# Nanobody mutants against a Trm112 family protein

Target, a Trm112 family protein from Xanthomonadales: MLNPQLLDILCCPTSKVPLRLLRADELAAVNHALAQQAGDGSTPPAWEAGLVTRDRRTLYRIDAGIPVLLVDAALAVADIARFPEA

Starting nanobody (the binder), numbered sequentially along the chain: QVKLQESGGGLVQPGGSLRLSCASSVPVSSLMFIGWYRQAPGKQRELVAGINDGDITKYADSVKGRFTISRDDAKNTVFLQMNSLTTEDTAVYYCNALDLADGELPQYWGQGTQVTVSS

Here is the predicted structure of the unmutated complex.
Amino acid sequence: MLNPQLLDILCCPTSKVPLRLLRADELAAVNHALAQQAGDGSTPPAWEAGLVTRDRRTLYRIDAGIPVLLVDAALAVADIARFPEA
Amino acid sequence: QVKLQESGGGLVQPGGSLRLSCASSVPVSSLMFIGWYRQAPGKQRELVAGINDGDITKYADSVKGRFTISRDDAKNTVFLQMNSLTTEDTAVYYCNALDLADGELPQYWGQGTQVTVSS
């Protein structure tokens, strides 16, 4: 379990931009977009939590309290329809 | 695996200073986070200060303005300069690092070094 106090010091592994926890409305938008990928049998599970870079460009999921900081698992905010404004 | 070795603890009078060192077996610039926790008797371990791989620092409110974290990439070492010490700073201080490996954040801990502030 990662210490929650560290969430605001973690950075995107590629851009080094600081991360923050997704708000509930942002997480809902991500999960809505993930559900729209239905019909291929490879639709990923809904996220229980997630992080976004502070420039609001890149998203990473949190699995069981642990950020998944893989470039190949990241989502682009630009690809998330109706992602809430700041 | 990452091995961390603390040094620099000891006994000091209130108002005094100490500098803690944490030597890392890997480049400190490659770690997602490296920093210091402390644990006083009967209390939970708490974050004191840390630095990430993007040179962003974080301090507990109780140490801001008195403690300074720094790193020396050539020596693979992180330092905690502790000034204006009070008895409330008495604790075992632990070096802690987070690496990034295959999207996971494995944690590593040193064995701890005792800091005692007493007149």
């Amino acid at each position: 379990m990662l210490n929650p106090q560290l969430l605001d010091i973690l950075c995107c592994p590629t851009s080094k931009v600081p991360l923050r926890l997704l708000r509930a409305d942002e997480l809902a938008a991500v999960n809505h977009a993930l559900a729209q990928q239905a019909g291929d049998g490879s639709t990923p599970p809904a996220w229980e939590a997630g992080l976004v870079t502070r420039d609001r460009r890149t998203l990473y999921r949190i699995d069981a309290g642990i950020p998944v900081l893989l470039v190949d698992a990241a989502l682009a905010v630009a690809d998330i329809a109706r992602f809430p404004e700041a | 695996q990452v091995k961390l070795q603390e040094s620099g603890g000891g006994l000091v009078q209130p108002g005094g200073s100490l500098r803690l060192s944490c030597a890392s077996s890997v480049p400190v610039s490659s770690l997602m986070f490296i920093g210091w926790y402390r644990q006083a008797p009967g209390k939970q371990r708490e974050l004191v200060a840390g630095i990430n791989d993007g040179d962003i620092t974080k301090y507990a409110d109780s140490v801001k303005g008195r403690f300074t974290i720094s790193r020396d990439d050539a020596k693979n070492t992180v330092f905690l300069q502790m000034n204006s010490l009070t008895t409330e700073d008495t604790a075992v201080y632990y070096c802690n690092a987070l690496d990034l490996a295959d999207g996971e954040l494995p944690q590593y801990w040193g064995q701890g070094t005792q800091v005692t502030v007493s007149s």

All structures and binding effects described here were computed, not measured in a laboratory.

## Gly54Val

The Gly54Val mutant was compared with the starting design, and its predicted binding was judged far better. Glycine at this CDR2 position had made no lasting contact, whereas valine rested against target Lys16. Lysine carries its charge on a long hydrocarbon stem, which probably gave the small hydrophobic side chain a surface to cover. This mutant became the incumbent.

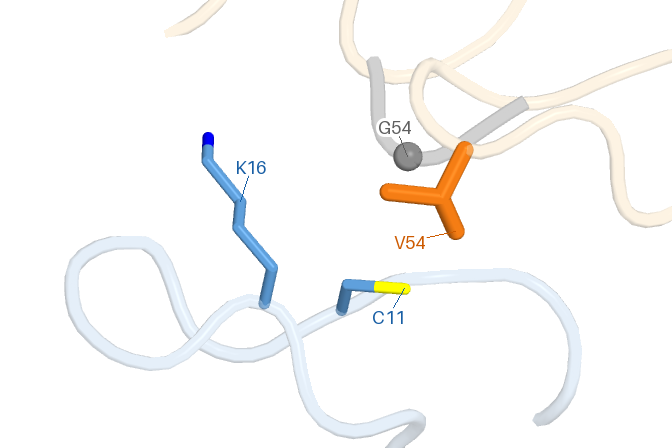
Gly54Val near target Cys11 and Lys16, with the old side chain gray, the new one orange and target residues blue, as in all close-ups. The close-ups each come from a single predicted structure, whose polar contacts are dashed; the text counts only contacts that most of the models share.

## Phe33Glu and Ile51Met

In mutant Phe33Glu/Ile51Met, predicted target binding was greatly diminished. The binder could no longer be placed reliably. Phe33 in CDR1 had covered Leu6 and Ile9 on a target helix, while Ile51 in CDR2 had only grazed that Ile9. A carboxylate on this hydrophobic patch seemed the likelier problem, although the mutations were not separated.

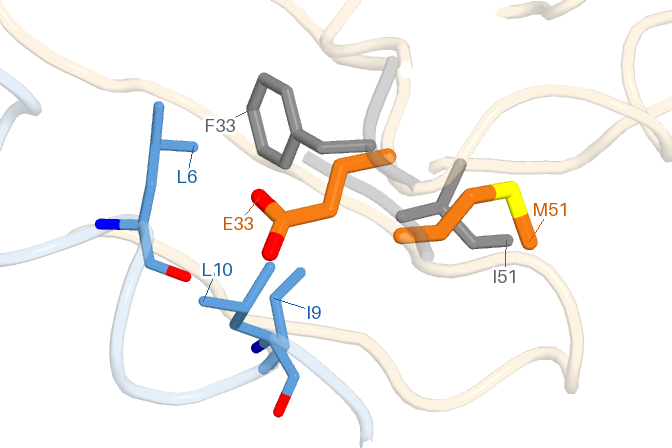
Phe33Glu and Ile51Met, with target Leu6, Ile9 and Leu10.

## Leu100Ser and Gly103Ala

Leu100Ser with Gly103Ala gave a large regression from the incumbent in predicted binding. In CDR3, Leu100 had lain against target Pro13 and Leu69, and Gly103 had formed a backbone-to-backbone hydrogen bond with that Leu69. No trustworthy complex emerged. Serine offered little hydrophobic surface, and even alanine's methyl group might have hindered the close backbone approach.

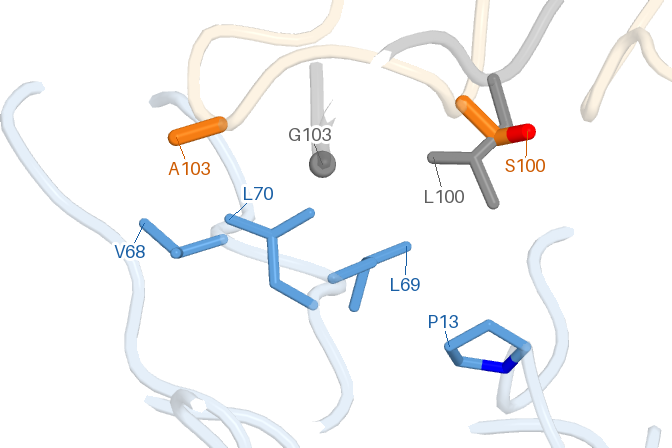
Gly103Ala and Leu100Ser, with target Pro13, Val68, Leu69 and Leu70.

## Ile56Leu, Thr57Val, Leu100Arg and Leu105Phe

The modelled grip of the Ile56Leu/Thr57Val/Leu100Arg/Leu105Phe mutant loosened sharply. Its position on the target was uncertain. The binder's Ile56 and Thr57 had only brushed target Ile9, but its Leu100 and Leu105 had both engaged target Leu69, with Leu105 also reaching target Pro67. Charge and bulk in this nonpolar CDR3 contact were plausible causes.

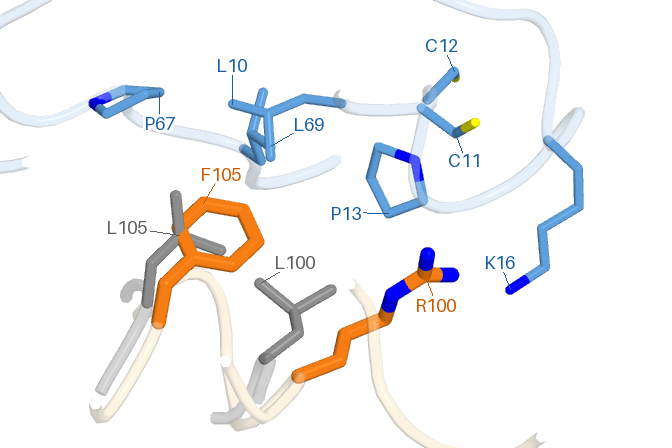
Leu105Phe and Leu100Arg, with target residues including Pro13, Pro67 and Leu69.

## Glu104Tyr

The Glu104Tyr mutant was predicted to bind about as tightly as the incumbent. Neither glutamate nor tyrosine at this CDR3 position held a persistent contact with the target, which was consistent with the lack of effect. The incumbent kept its glutamate.

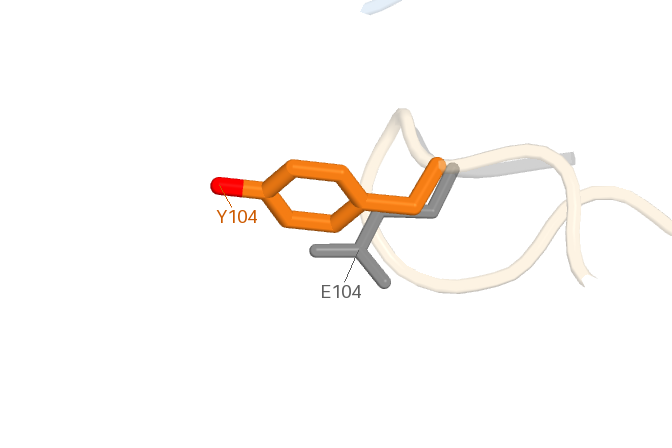
Glu104Tyr, with no target residue close enough to be drawn.

## Leu100Lys and Asp102Pro

Leu100Lys and Asp102Pro rendered the binder far less potent in predicted binding. No dependable binding geometry was found. Lysine brought a charge to the position facing target Pro13 and Leu69. Asp102 had scarcely met target Leu70, but proline restricts the backbone and could have distorted CDR3 just before the binder's hydrogen-bonding Gly103.

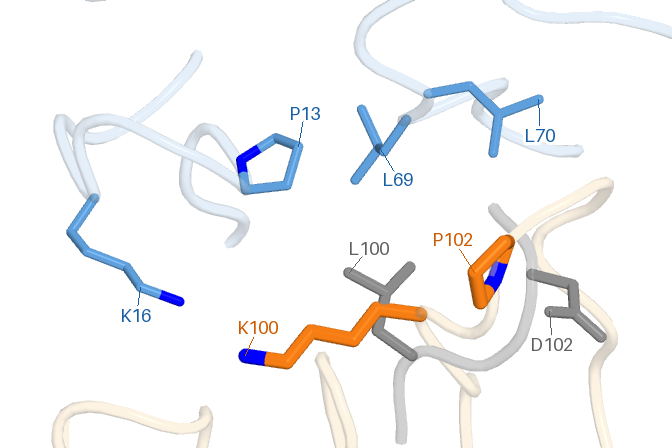
Leu100Lys and Asp102Pro, with target Pro13, Lys16, Leu69 and Leu70.

## Gly103Asn and Leu105Phe

Gly103Asn/Leu105Phe was set against the incumbent, and its computed binding was judged far worse. The model did not settle on a complex. Both CDR3 positions had engaged target Leu69, Gly103 through its backbone and Leu105 through its side chain. Either larger replacement might have crowded this target loop, even with binder Leu100 intact.

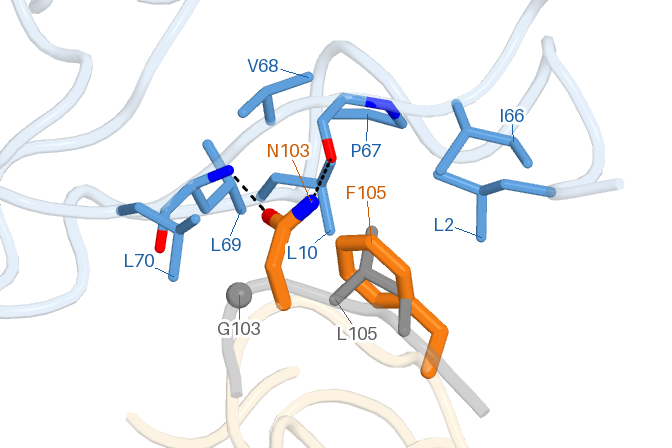
Leu105Phe and Gly103Asn, with target residues including Pro67, Val68, Leu69 and Leu70.

## Gly50Met and Thr57Met

In mutant Gly50Met/Thr57Met, predicted target binding was enhanced. Gly50 in CDR2 had hardly reached target Ile9, whereas Met50 lay across both Leu6 and Ile9 of the target helix. Met57, like the threonine before it, only skimmed that Ile9.

Neighbouring contacts shifted too. Binder Phe33 gained target Leu10 as binder Met32 lost it. Binder Ile56 and Lys58 settled against target Ile9, while binder Asn52 lost its packing there and Lys58 left target Gln5. A flexible methionine filling space over the hydrophobic helix face was the likeliest explanation, though neither mutation was tested alone. Both joined Val54 in the new incumbent.

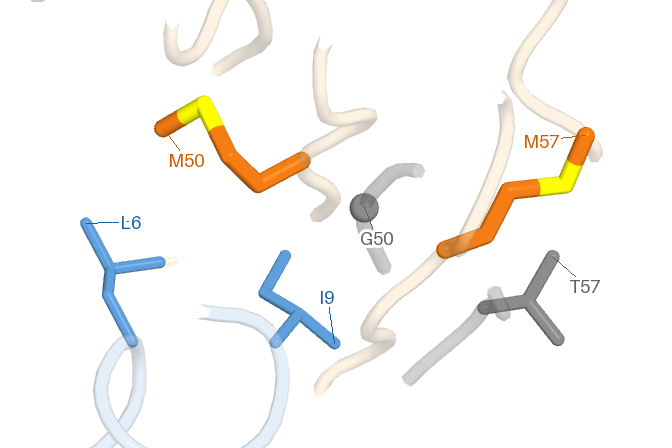
Gly50Met and Thr57Met, with target Leu6 and Ile9.

## Met50Gly and Gly103Arg

Met50Gly with Gly103Arg marked a steep regression in predicted binding. Restoring glycine at binder position 50 removed its contacts with target Leu6 and Ile9, and binder Phe33 lost target Leu10. Arg103 in CDR3 leaned on target Leu70 and formed a salt bridge with target Asp72, but the backbone hydrogen bond to target Leu69 disappeared. The new ion pair apparently could not repay the combined losses.

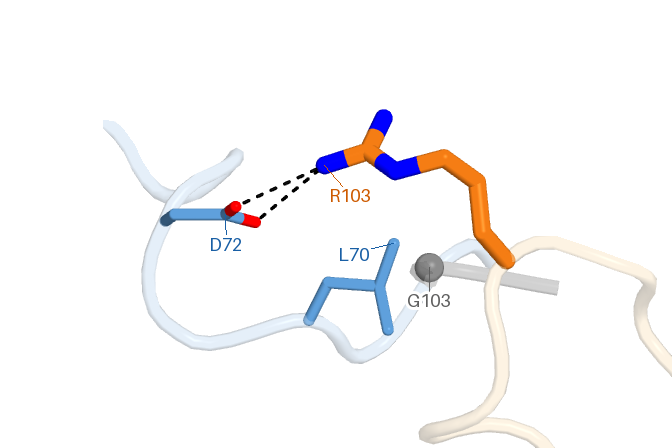
Gly103Arg with target Leu70 and Asp72, the old binder superimposed on the new pose.

## Phe33Val, Asn52Thr, Leu100Phe and Leu105Ile

The predicted hold of the Phe33Val/Asn52Thr/Leu100Phe/Leu105Ile mutant slackened greatly. Its placement was unreliable. Binder Phe33 had spanned target Leu6, Ile9 and Leu10, and Asn52 in CDR2 had hydrogen-bonded to the backbone of that Ile9. Valine and threonine may have been too short for these roles. The two CDR3 replacements facing target Leu69 remained hydrophobic, hinting that shape also mattered, but no single cause could be assigned.

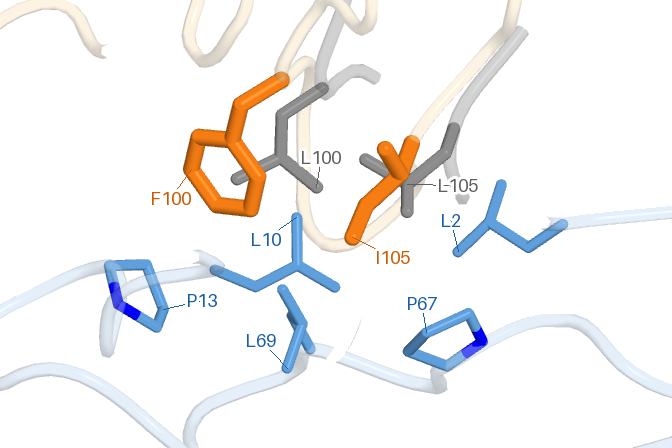
Leu105Ile and Leu100Phe, with target Leu2, Leu10, Pro13, Pro67 and Leu69.

## Phe33Trp and Gly103Ser

The Phe33Trp/Gly103Ser mutant was predicted to bind much less tightly than the incumbent. It yielded no convincing complex. Tryptophan kept an aromatic ring at the CDR1 site facing target Leu6, Ile9 and Leu10, but may have been too large. Alternatively, serine in CDR3 may have disturbed the backbone bond to target Leu69, as suspected for other replacements of binder Gly103.

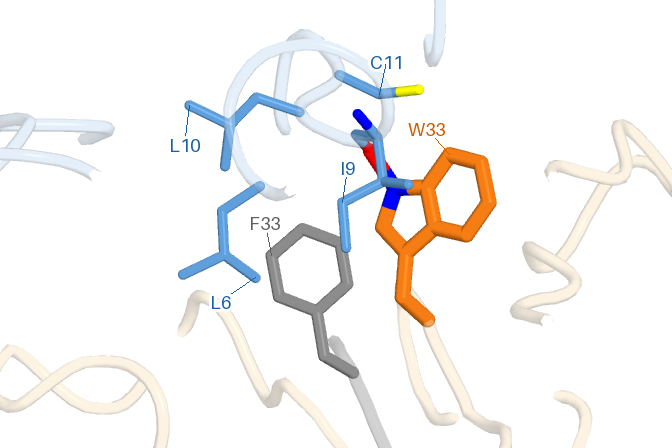
Phe33Trp, with target Leu6, Ile9, Leu10 and Cys11.

## Asn52Ala, Asp102Gly, Gly103Asn and Leu105Val

Asn52Ala, Asp102Gly, Gly103Asn and Leu105Val left the binder much less potent in modelled binding. Its orientation was unresolved. Alanine lacked the amide with which binder Asn52 could bond to the backbone of target Ile9. In CDR3, the glycine paired with target Leu69 was replaced, and the leucine touching target Leu2, Pro67 and Leu69 was shortened. Both backbone-directed hydrogen bonds were therefore at risk.

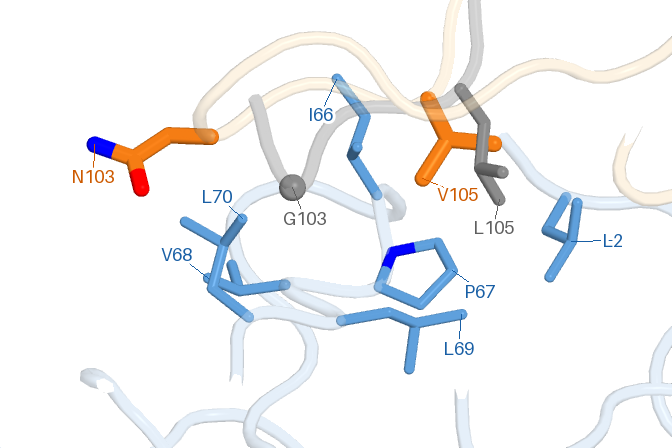
Leu105Val and Gly103Asn, with target residues including Leu2, Pro67 and Leu69.

## Asn52His, Ile56Ala, Leu98Glu and Leu105Ile

Asn52His/Ile56Ala/Leu98Glu/Leu105Ile was weighed against the incumbent, and its predicted binding was far poorer. New contacts could not be assigned with confidence. The CDR2 mutations altered the hydrogen-bonding asparagine and trimmed an isoleucine, both partners of target Ile9. In CDR3, Glu98 introduced charge where leucine had lightly touched target Leu2 and Leu6, and Ile105 moved a side-chain branch nearer the backbone. Any of these could have contributed.

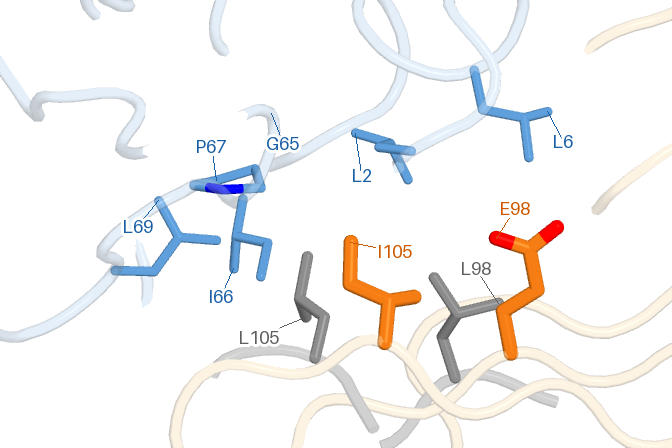
Leu105Ile and Leu98Glu, with target residues including Leu2, Leu6, Pro67 and Leu69.

## Leu98Met and Gly103Leu

In mutant Leu98Met/Gly103Leu, predicted target binding was diminished. Met98 in CDR3 made fuller contact with target Leu2 and Leu6 than leucine had, and Leu103 reached target Leu70. However, the backbone hydrogen bond to target Leu69 was lost, and binder Leu105 parted from target Pro67 and Leu69. As with arginine, a side chain at binder position 103 seemed to find new contacts at the expense of backbone pairing.

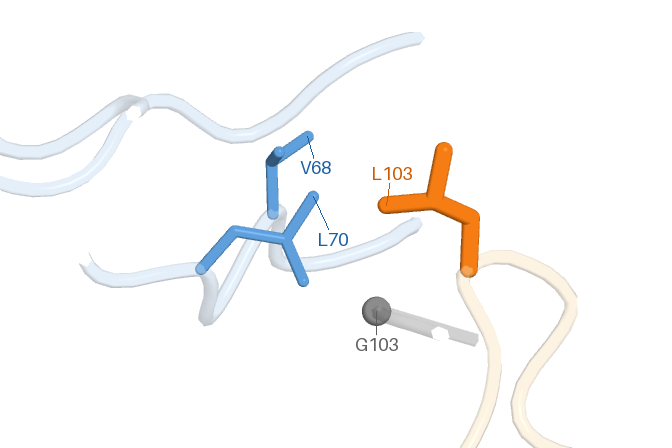
Gly103Leu with target Val68 and Leu70, the old binder overlaid on the new pose.

## Phe33Gly, Asn52Asp, Leu98Asp and Leu100Ile

Phe33Gly/Asn52Asp/Leu98Asp/Leu100Ile fell far behind the incumbent in predicted binding. No credible arrangement was obtained. Glycine removed the binder's ring from target Leu6, Ile9 and Leu10, and two new carboxylates sat at positions that had faced this largely nonpolar region. The effect of the subtler Leu100Ile, opposite target Pro13 and Leu69, could not be separated from these changes.

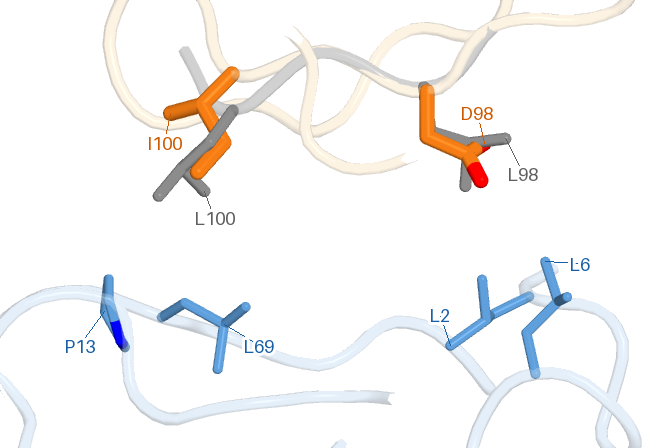
Leu100Ile and Leu98Asp with target Leu2, Leu6, Pro13 and Leu69, the mutant superimposed on the earlier design's pose.

## Met32Val, Phe33Gln, Asp53Ser and Val54Asp

The computed grip of the Met32Val/Phe33Gln/Asp53Ser/Val54Asp mutant weakened drastically. Where it sat was uncertain. In CDR1, the methionine touching target Leu69 was shortened and the central phenylalanine became polar. In CDR2, Asp53 had formed a salt bridge with target Lys16 while Val54 rested against that lysine. Moving the negative charge along by one position did not rescue this combination.

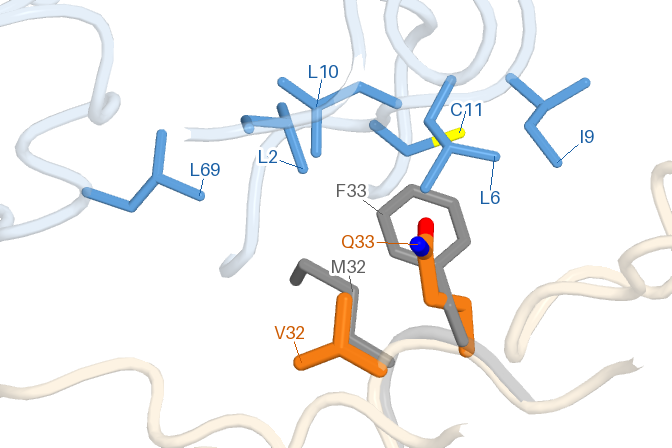
Phe33Gln and Met32Val with target residues including Leu6, Ile9, Leu10 and Leu69, the mutant overlaid on the earlier design's pose.

## Asp99Leu, Asp102Arg, Glu104Tyr and Pro106Leu

The Asp99Leu/Asp102Arg/Glu104Tyr/Pro106Leu mutant was predicted to bind more tightly than the incumbent. Among these CDR3 positions, only 104 gained contacts, its tyrosine lying against target Ile66 and Val68. Arg102 merely brushed target Leu70, as aspartate had, and positions 99 and 106 still made no sustained contact. Binder Met32 gained target Pro13, while binder Leu105 gave up target Pro67 and Leu69.

Glu104Tyr had made no appreciable difference alone in an earlier incumbent. The accompanying mutations, including removal of a rigid proline, may have reshaped the loop so that the ring could reach a hydrophobic surface. All four were carried into the new incumbent.

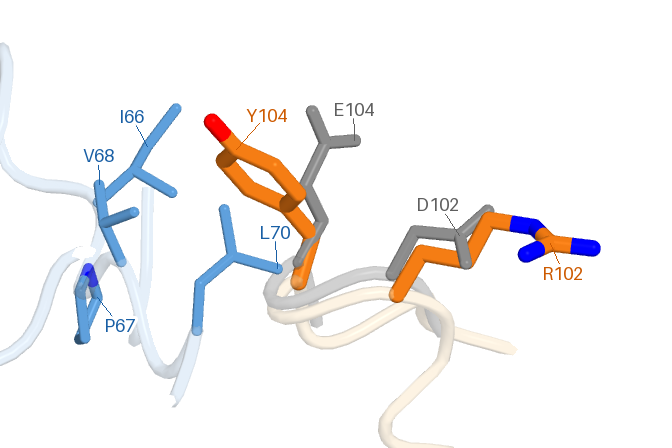
Glu104Tyr and Asp102Arg, with target Ile66, Pro67, Val68 and Leu70.

## Asp53Asn and Leu100Ser

Asp53Asn and Leu100Ser made the binder far less potent in predicted binding. Neutral Asn53 in CDR2 lost the salt bridge and only grazed target Cys11 and Lys16. Ser100 in CDR3 left target Pro13 and scarcely met target Leu69. Binder Gly103 also lost its backbone bond, suggesting that Leu100 had helped hold the loop in place, and binder Met32 and Met50 lost target Pro13 and Ile9, respectively.

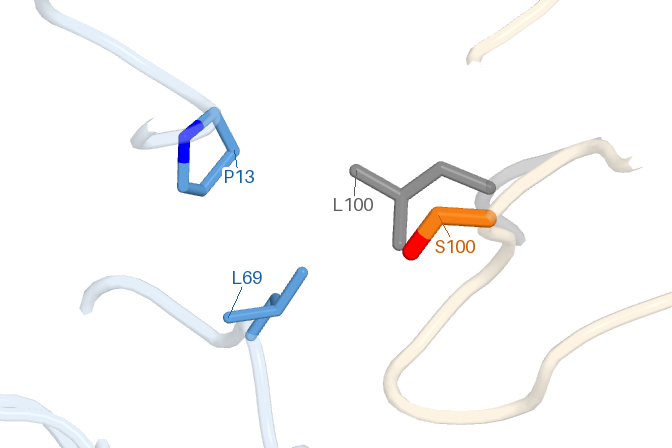
Leu100Ser, with target Pro13 and Leu69.

## Asp53Leu and Leu100Asp

Asp53Leu/Leu100Asp was compared with the incumbent, and its predicted binding was judged far worse. Leu53 lay against target Lys16 but could not pair with its charge, and binder Val54 lost that contact. Asp100 retained only a glancing touch on target Pro13, and the bond from binder Gly103 to target Leu69 again vanished. New CDR1 contacts with target Leu2, Leu10 and Cys11 apparently did not compensate.

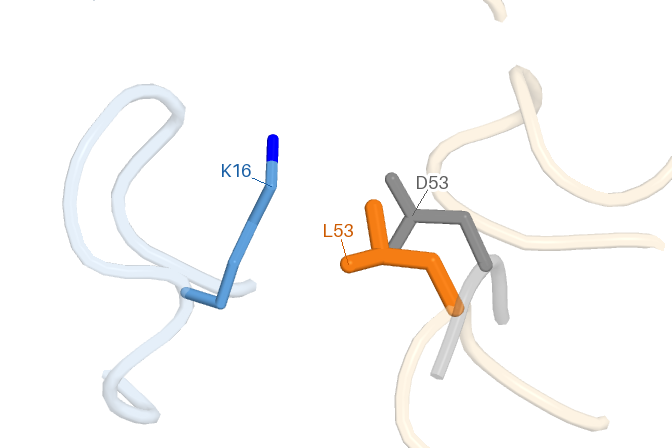
Asp53Leu, with target Lys16.

## The best design and what the target wants

The best design carried Gly50Met, Gly54Val, Thr57Met, Asp99Leu, Asp102Arg, Glu104Tyr and Pro106Leu. It was predicted to bind far better than the starting nanobody, with moderate confidence in the modelled interface.

Final sequence: QVKLQESGGGLVQPGGSLRLSCASSVPVSSLMFIGWYRQAPGKQRELVAMINDVDIMKYADSVKGRFTISRDDAKNTVFLQMNSLTTEDTAVYYCNALLLARGYLLQYWGQGTQVTVSS

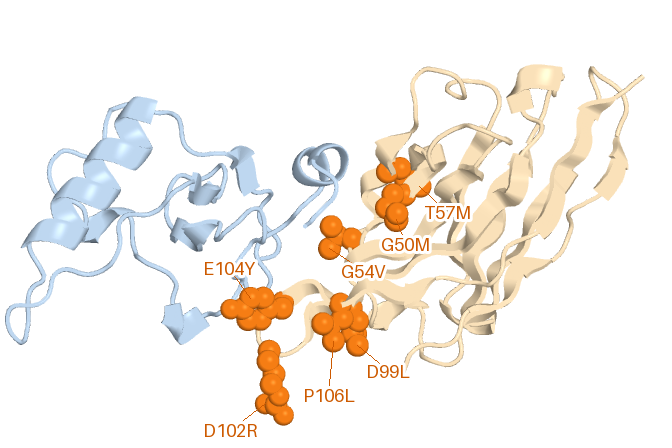
The whole final complex, with the target pale blue, the binder pale orange and side chains that differ from the start as orange spheres.

The predictions favored hydrophobic cover over target Leu6, Ile9 and Leu10, provided by binder Phe33 and Met50 with help from Leu47 and Ile56. Around this patch, the models retained hydrogen bonds from binder Asn52 to the backbone of target Ile9 and from framework Tyr37 to target Asn3, plus a salt bridge from binder Lys58 to target Asp8. At target Lys16, they favored an acid beside a small hydrophobic residue, binder Asp53 and Val54. Of the retained mutations, only Gly54Val showed a predicted benefit on its own.

In CDR3, the predictions favored Leu100 against target Pro13 and Leu69, and Gly103 for backbone pairing with that Leu69. Binder Tyr104 reached target Ile66 and Val68 only in the altered loop, where binder Leu105 still touched target Leu2.

Every mutant that replaced binder Phe33, Asn52, Asp53, Leu100, Gly103 or Leu105 fared worse, although always with other mutations present. The predictions thus favored keeping those residues, avoiding charge on the hydrophobic patches and any side chain at position 103, and adding nonpolar contact from neighbouring positions that had little or none.